# An antibody Fv against the nickel metallochaperone HypA

The target was hydrogenase maturation nickel metallochaperone HypA from Candidatus Desantisbacteria.

Target sequence: MHEIGIAKGILKKALELATSSKKSKKVIKIKVKAGIGEMIIGDSLQFAFSRLAKGTAAAGAEIELEEFEGVGISIESVELEE

Starting Fv, numbered sequentially along each chain: VH: QVQLVQSGAEVKKPGSSVKVSCKASGGTFSNSLISWVRQAPGQGLEWMGWINTSNGKANYAQKFQGRVIITADESSNTAYMELNSLKSEDTAVYYCAKHQLEPNGFHDQYTVTPLDIWGQGTMVTVSS VL: DIVLTQTPLSLPVSLGDQASISCRSSQSVVNSNGDTLLHWYLQKPGQSPKLLIYKVSNRHSGVPDRFSGSGSGTDFTLKISRVEAEDLGVYFCSQLGRRLRTTFGAGTKLELK

Predicted complex (target, then binder):
Amino acid sequence: MHEIGIAKGILKKALELATSSKKSKKVIKIKVKAGIGEMIIGDSLQFAFSRLAKGTAAAGAEIELEEFEGVGISIESVELEE
Amino acid sequence: QVQLVQSGAEVKKPGSSVKVSCKASGGTFSNSLISWVRQAPGQGLEWMGWINTSNGKANYAQKFQGRVIITADESSNTAYMELNSLKSEDTAVYYCAKHQLEPNGFHDQYTVTPLDIWGQGTMVTVSS
Amino acid sequence: DIVLTQTPLSLPVSLGDQASISCRSSQSVVNSNGDTLLHWYLQKPGQSPKLLIYKVSNRHSGVPDRFSGSGSGTDFTLKISRVEAEDLGVYFCSQLGRRLRTTFGAGTKLELK
């Protein structure tokens, strides 16, 4: 599924950011910008991400999806627990 | 440098289906937004929908929802438009057209530009 | 969907005339970047449509400078300063941006008197 592949990419990037600090930090929220032309369903993305994130530092993290008029997907920010 | 070459004219009976192809040549097909637009004889342009070739998802104009299927095959650089349950009023020239994408200043984000590359059109005639 | 209303539907001219075509949108066609996504196409007899003007006033590559676009809000205009034979055909305004959905005006046929 398209959302599964996107969720994998998001998880990989978020975990890289969480483990690049001297202490592993838990990922709380990930802000994602997605173009309207990607036709991403936010709940489907959250569901796919939550399943992939089990047992990782990103378990339970919220995906906040913001749409823009265009195409493309980017991570805008990753919120880490202190 | 990209060109869109469409399949040849077709004559169809009412109630049948038609599948028009649109092949990209002289460039890459991937990461494209391809629209289908039709024009009945002597009439204006009517947008039918687009497909995002990076993920195979299509968005349809309300008028055609449920009757049109737009697909893409990345391996052959070809998009397809299939129109079902044909009626005489579906007699038209069917165009595929490509949107250009411009970076919007953010990483991996693009603005969709207007349709600047059009196929030559495919005449579909529906008559009994 | 946004409705685009073109006037006139038929525009008879002599070669060398100035021509002016109006397009009015039912709603704003501004995207999140502040661009006004109102475009103009020319379809010559027997040909596919070709892009002339994008985002109100920008000429597409290879379009002569006798073509100009203007407008704001919901009222837009395409002007041809001196009509030449190759300019004859049907002009369509179009919008692309609101949820990436396209609509077209009904067209204006530019034809000889």
């Amino acid at each position: 599924m398209h959302e599964i592949g996107i969720a994998k990419g998001i998880l990989k990037k978020a975990l890289e950011l969480a483990t690049s600090s001297k202490k592993s930090k838990k990922v709380i929220k990930i802000k994602v910008k997605a173009g309207i032309g990607e036709m991403i369903i936010g709940d489907s993305l959250q569901f796919a991400f939550s399943r992939l994130a089990k047992g990782t530092a990103a378990a339970g993290a919220e995906i906040e999806l913001e749409e823009f008029e265009g195409v493309g997907i980017s991570i805008e920010s990753v919120e880490l627990e202190e | 440098q990209v060109q869109l070459v469409q399949s040849g004219a077709e004559v169809k009976k009412p109630g049948s289906s038609v599948k028009v192809s649109c092949k990209a040549s002289g460039g890459t097909f991937s990461n494209s937004l391809i629209s289908w637009v039709r024009q009945a004889p002597g009439q204006g342009l009517e947008w039918m929908g687009w497909i995002n070739t990076s993920n195979g998802k299509a968005n349809y104009a309300q008028k055609f929802q449920g009757r049109v299927i737009i697909t893409a095959d990345e391996s052959s650089n070809t998009a397809y438009m299939e129109l079902n349950s044909l009626k005489s009023e579906d007699t038209a020239v069917y165009y595929c057209a490509k949107h250009q994408l411009e970076p919007n200043g953010f990483h991996d984000q693009y603005t969709v530009t207007p349709l600047d590359i059009w196929g030559q059109g495919t005449m579909v005639t529906v008559s009994s | 969907d946004i409705v685009l209303t073109q006037t006139p539907l038929s525009l008879p001219v002599s070669l060398g005339d100035q021509a002016s075509i109006s397009c009015r949108s039912s709603q704003s066609v501004v995207n999140s970047n502040g661009d006004t996504l109102l475009h103009w196409y020319l379809q010559k007899p027997g040909q596919s449509p070709k892009l002339l003007i994008y985002k109100v006033s920008n000429r597409h590559s290879g379009v002569p400078d006798r073509f100009s676009g203007s407008g704001s809000g919901t009222d837009f205009t395409l002007k041809i300063s001196r009509v030449e034979a190759e300019d004859l055909g049907v002009y369509f305004c179009s919008q692309l941006g609101r949820r990436l959905r396209t609509t077209f005006g009904a067209g204006t046929k530019l034809e000889l008197k």

All structures, and the effect of every replacement, were inferred from computational predictions and were not measured.

## The heavy-chain loops

Round 1 combined VH N52K, N55Q and A58L in CDR-H2. N52 had hydrogen-bonded to the backbone of target G37, N55 to target H2 and the E38 backbone, and A58 had only grazed target M39. Predicted affinity decreased sharply. The variant had no reliable docked position. Longer side chains may have overshot the backbone groups that the asparagines reached, although the leucine could also have been responsible.

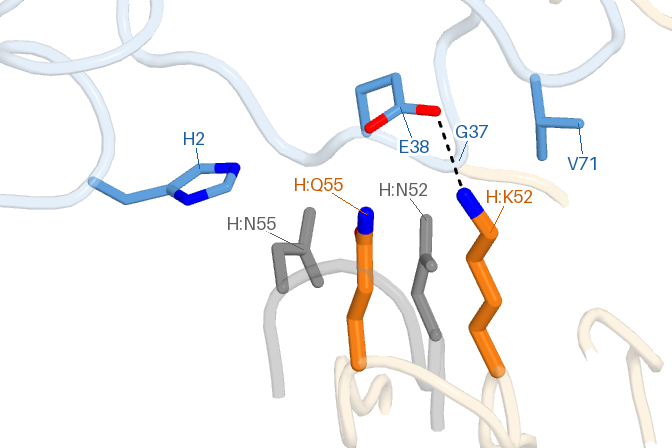
VH N52K and N55Q near target H2, G37 and E38, with old side chains gray, new ones orange and target residues blue. Throughout, dashed lines are the polar contacts of just the one model drawn; some don't hold up in repeat predictions, and the text doesn't count them.

Round 2 made a single replacement, VH P114A, at a CDR-H3 position with no stable target contact. The modelled interface improved, and this variant became the parent, the best design so far and the basis for further replacements. Alanine made no stable contact either, but VH V112 now rested against target V71, while VH N59 and VL N31 lost their packing on target M39 and E69, respectively. Proline restricts the backbone, so removing it may have let the loop settle differently.

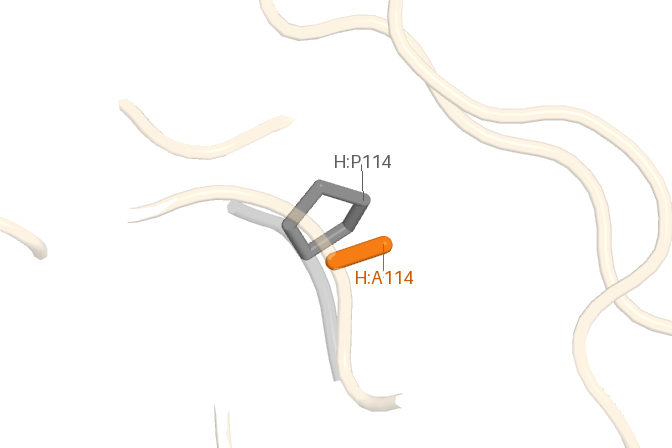
VH P114A, with no target residue near enough to be drawn.

## CDR-H3 along target V71

In round 3, VH D108Y was paired with Y110K. D108 had lightly brushed target K13 and V71 through S74, whereas Y110 had packed on target V71 and shared a backbone hydrogen bond with it. The modelled interface deteriorated. Y108 formed a backbone bond with target I73, and K110 kept the bond to V71 but not the packing. A flexible, charged lysine was probably a poorer cover for valine than an aromatic ring, though the two replacements could not be judged separately.

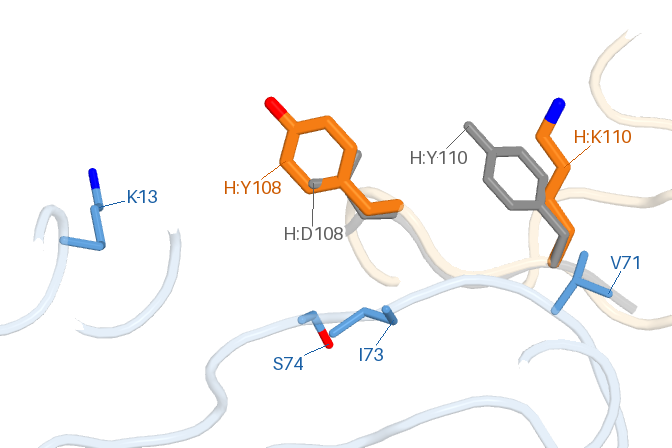
VH Y110K and D108Y beside target K13, V71, I73 and S74.

Round 4 joined VH A58L, at the edge of target M39, to VH Y110V, which removed the ring lying on target V71. A large decrease in predicted affinity followed, and no dependable binding geometry emerged. Valine may have been too short to stand in for tyrosine, but A58L, shared with round 1, was equally suspect.

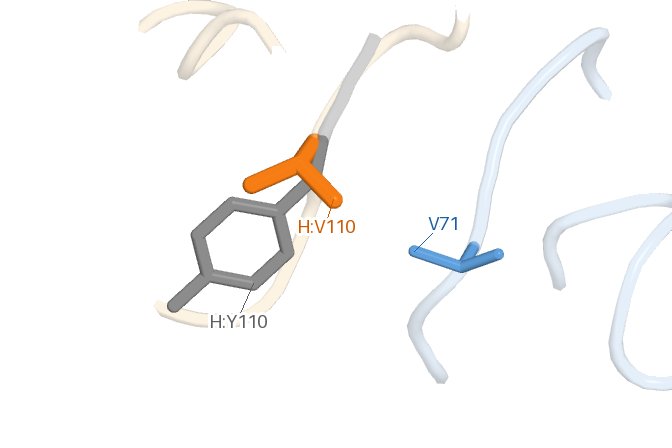
VH Y110V next to target V71.

VH Q109G and Y110K made up round 5. Q109 had packed on target F68 and hydrogen-bonded to S74, next to the Y110 contact with target V71. Predicted affinity decreased. K110 retained both its backbone bond and its packing this time, and VH F106 gained contact with target K33 and F68. Glycine, however, only skimmed the surface, and its missing side chain plausibly contributed to the loss.

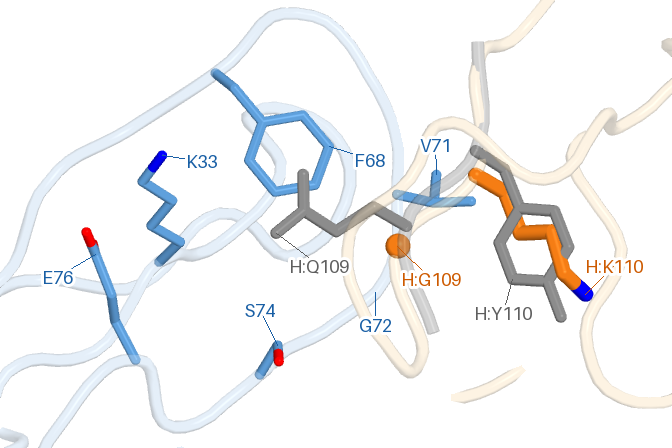
VH Y110K and Q109G with target K33, F68, V71 and S74.

Round 6 again replaced the ring on target V71 through VH Y110K, now with VL L100Y in CDR-L3, where leucine had lain against target I36 and G70. The modelled interface deteriorated. Y100 added packing on target G37 and a hydrogen bond to the G70 backbone, but K110 lost its packing on V71, and VL R99 its backbone bond to target E69. Lysine at VH 110 was common to rounds 3, 5 and 6, which suggested a preference for tyrosine without proving it.

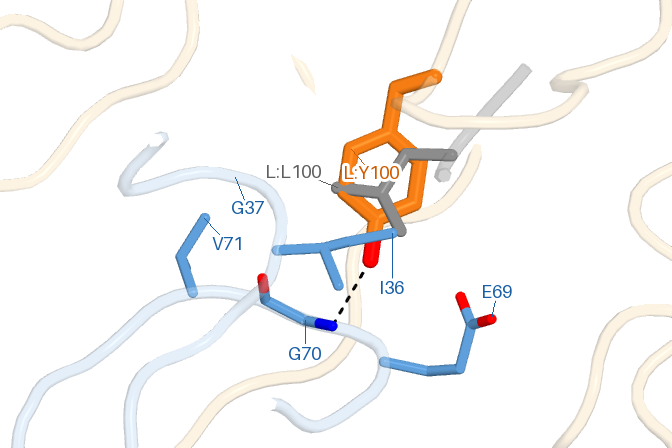
VL L100Y near target I36, G37 and G70.

## The surface around target F68

Round 7 introduced VH N52L, K57R and Q109Y. N52 had bonded to the target G37 backbone, and Q109 had engaged target F68 and S74. K57 had packed on target H2 and M39, with a salt bridge to E3 and a hydrogen bond to the M39 backbone. Predicted affinity decreased. Arginine preserved the lysine's contacts, and Y109 spread over target K33, F68, G72 and S74 without the S74 hydrogen bond. L52 leaned on target E38, but a leucine side chain cannot hydrogen-bond, so the lost link to G37 was one likely cost.

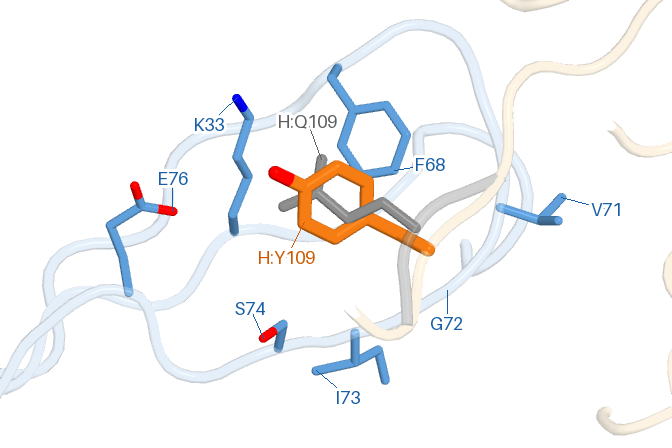
VH Q109Y against target K33, F68, G72 and S74.

Round 8 combined VH A58T, Q109Y and T111H. A58 had been marginal to target M39, Q109 had contacted target F68 and S74, and T111 had lacked a stable partner. The modelled interface deteriorated markedly. Y109 and H111 both packed on F68 and T58 stayed peripheral, while VH N55 exchanged its hydrogen bond to target H2 for one to E38, and VH V112 lost its packing on target V71. The two rings may have competed for space, or position 58 may have tolerated enlargement poorly.

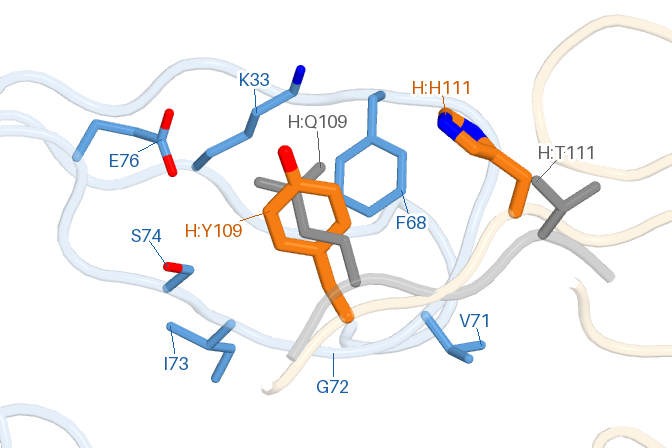
VH Q109Y and T111H around target F68, with K33 and S74 nearby.

In round 9, VH N59S shortened a residue that had scarcely reached target M39, and VH Q109L replaced the glutamine on target F68 and S74. Predicted affinity increased, and both replacements passed into the parent. L109 packed across target K33, F68, G72, I73 and S74, whereas S59 had no lasting contact. VL S32 gained a hydrogen bond to target E69, although VH N55 lost its bond to H2, VH V112 its packing on V71 and VL R99 its bond to E69. A compact nonpolar side chain probably suited the F68 patch, but the serine may have shared the credit.

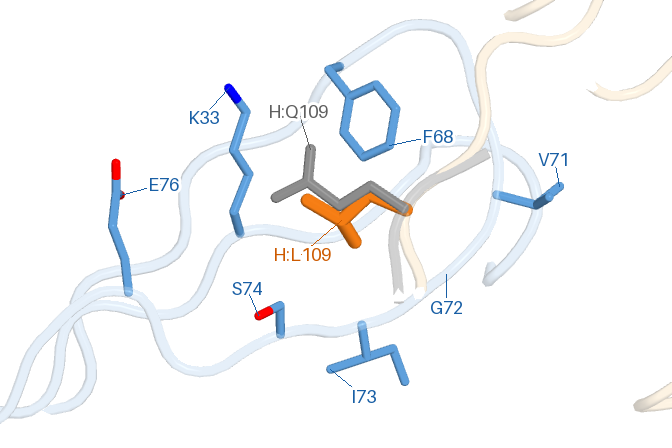
VH Q109L among target K33, F68, G72, I73 and S74.

Round 10 brought together VH T111H, VL T36D and VL G97V. T111 had by then been grazing target E69 and G70, G97 had grazed E69, and T36 had made no persistent contact. The modelled interface improved, and all three were carried forward. H111 packed on target F68, while D36 stayed clear of the target and V97 remained marginal. Ring-to-ring packing was a plausible benefit, though indirect effects of the VL replacements were also possible. Histidine at 111 was therefore unlikely to have been the sole cause of the loss in round 8.

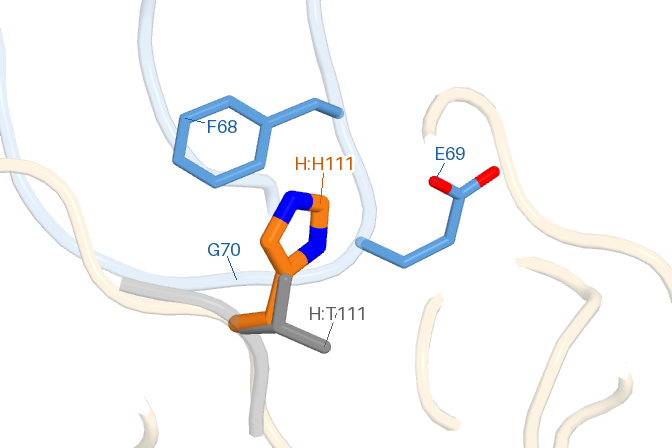
VH T111H beside target F68, E69 and G70.

## Target E69 and the surrounding contacts

Round 11 paired VH L101Y, where leucine had packed on target V71, with VL S32Q, where serine had hydrogen-bonded to target E69. Predicted affinity decreased steeply. The variant could not be placed reliably on the target. Both replacements enlarged residues already in contact, so either might have crowded the interface.

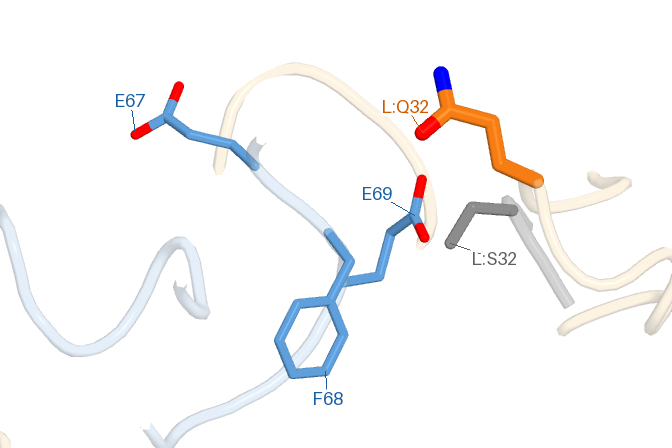
VL S32Q, overlaid on the parent's pose, near target E67, F68 and E69.

VH K57I, VH L109M and VL R99S were tested in round 12. K57 had rested on target H2 and M39, and L109 on the F68 patch; R99 had packed on target I36 and formed a salt bridge with E67. The modelled interface deteriorated. I57 and M109 kept their predecessors' partners, but S99 lost the salt bridge and hardly reached I36. The loss of arginine's length and charge was the most evident explanation.

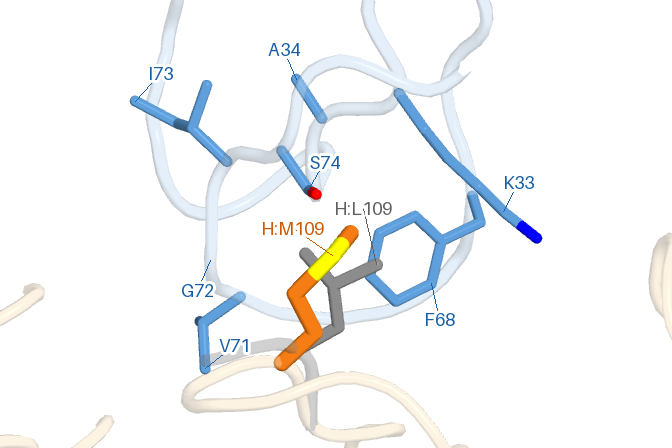
VH L109M with target K33, F68, G72, I73 and S74.

Round 13 comprised VH L109G, VL L37Q and VL V97G. L109 had covered the patch around target F68, L37 had packed on target E69, and V97 had just brushed E69. Predicted affinity decreased. G109 retained only glancing contacts, Q37 had no steady partner, and G97 stayed marginal. Reduced packing by both chains probably accounted for the result.

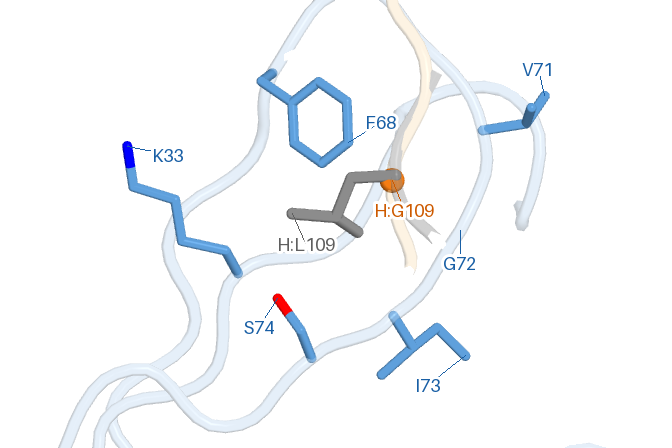
VH L109G facing target K33, F68 and V71 through S74.

Round 14 combined VH N52T, N55Q and V112Y. The asparagines had bonded to the backbone of target G37 and E38, while V112 had packed on target G70 and shared a backbone bond with E69. The modelled interface deteriorated severely, leaving no trustworthy pose. As in round 1, altering both asparagines may have disrupted their backbone recognition, but a bulky tyrosine against G70 was another possible cause.

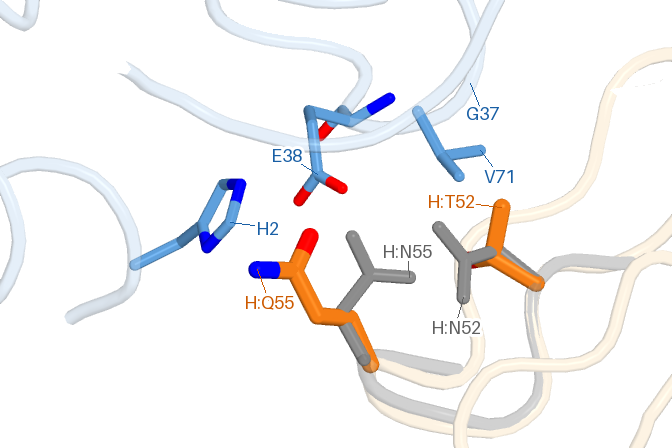
VH N55Q and N52T, overlaid on the parent's pose, near target H2, G37 and E38.

Round 15 changed only the ring that lay on target F68, through VH H111F. Predicted affinity was essentially unchanged, and the parent kept its histidine. Phenylalanine also packed on F68, suggesting that this position depended little on histidine's polar atoms.

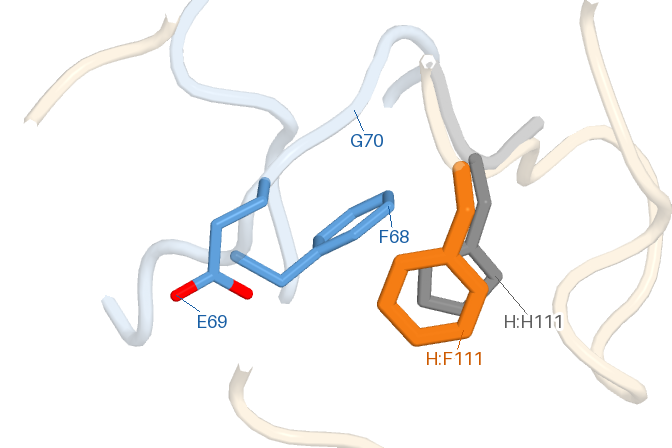
VH H111F beside target F68, E69 and G70.

In round 16, VH A114P and VL V97G restored two starting residues. A114 had made no stable target contact, and V97 had only skimmed target E69. Predicted affinity decreased greatly. Neither restored residue held a steady contact, so direct interactions did not explain the size of the loss. An effect on loop shape was more likely and agreed with round 2, although the glycine's share remained unknown.

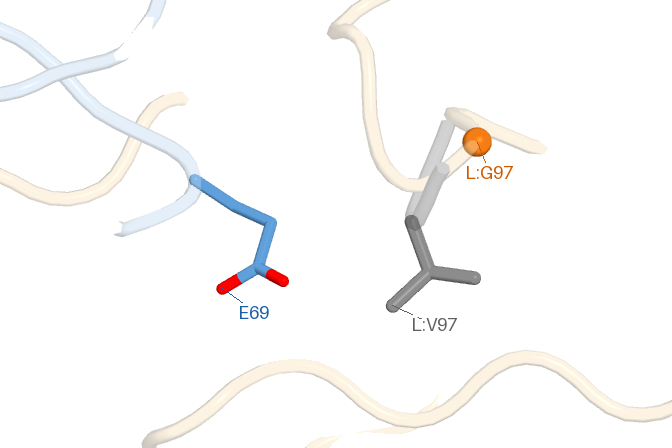
VL V97G near target E69.

## The assembled interface

The best design overall came from round 10 and carried VH N59S, Q109L, T111H and P114A with VL T36D and G97V. Its interface was modelled with confidence, and its predicted affinity had increased greatly over that of the starting Fv.

Final sequence: VH: QVQLVQSGAEVKKPGSSVKVSCKASGGTFSNSLISWVRQAPGQGLEWMGWINTSNGKASYAQKFQGRVIITADESSNTAYMELNSLKSEDTAVYYCAKHQLEPNGFHDLYHVTALDIWGQGTMVTVSS VL: DIVLTQTPLSLPVSLGDQASISCRSSQSVVNSNGDDLLHWYLQKPGQSPKLLIYKVSNRHSGVPDRFSGSGSGTDFTLKISRVEAEDLGVYFCSQLVRRLRTTFGAGTKLELK

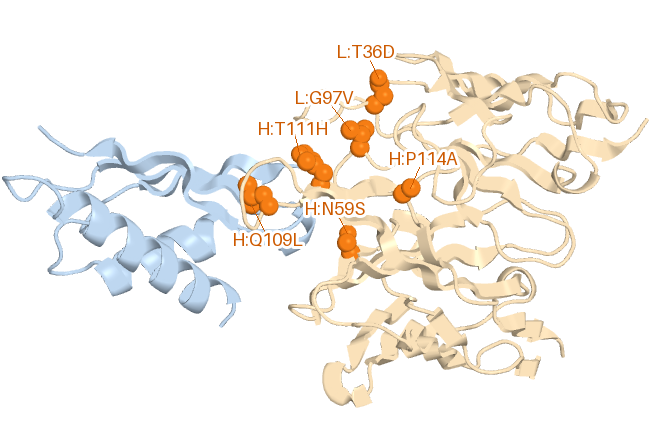
The final complex, with the target pale blue, the binder pale orange and side chains that differ from the start as orange spheres.

The predictions favored a CDR-H3 that followed target E69 to S74, with backbone hydrogen bonds from VH Y110 and V112 and nonpolar cover for target V71 from VH L101 and Y110. Around target F68, they favored leucine at VH 109 and a ring, either histidine or phenylalanine, at VH 111. Behind these contacts, alanine was preferred to proline at VH 114, the only gain traced to a single replacement.

On the neighboring surface, the favored design kept short amides at VH 52 and 55 for the target G37 and E38 backbone, with VH W50 and K57 against target M39. VL R99 supplied a long cationic side chain for target I36 and E67, VL L100 added packing on I36, and VL N31, S32 and L37 surrounded target E69. The predictions argued against replacing the CDR-H2 asparagines, VH Y110 or VL R99, against enlarging VH A58, VH L101 or VL S32, and against glycine or tyrosine at VH 109, although each of these cautions rested on combined replacements.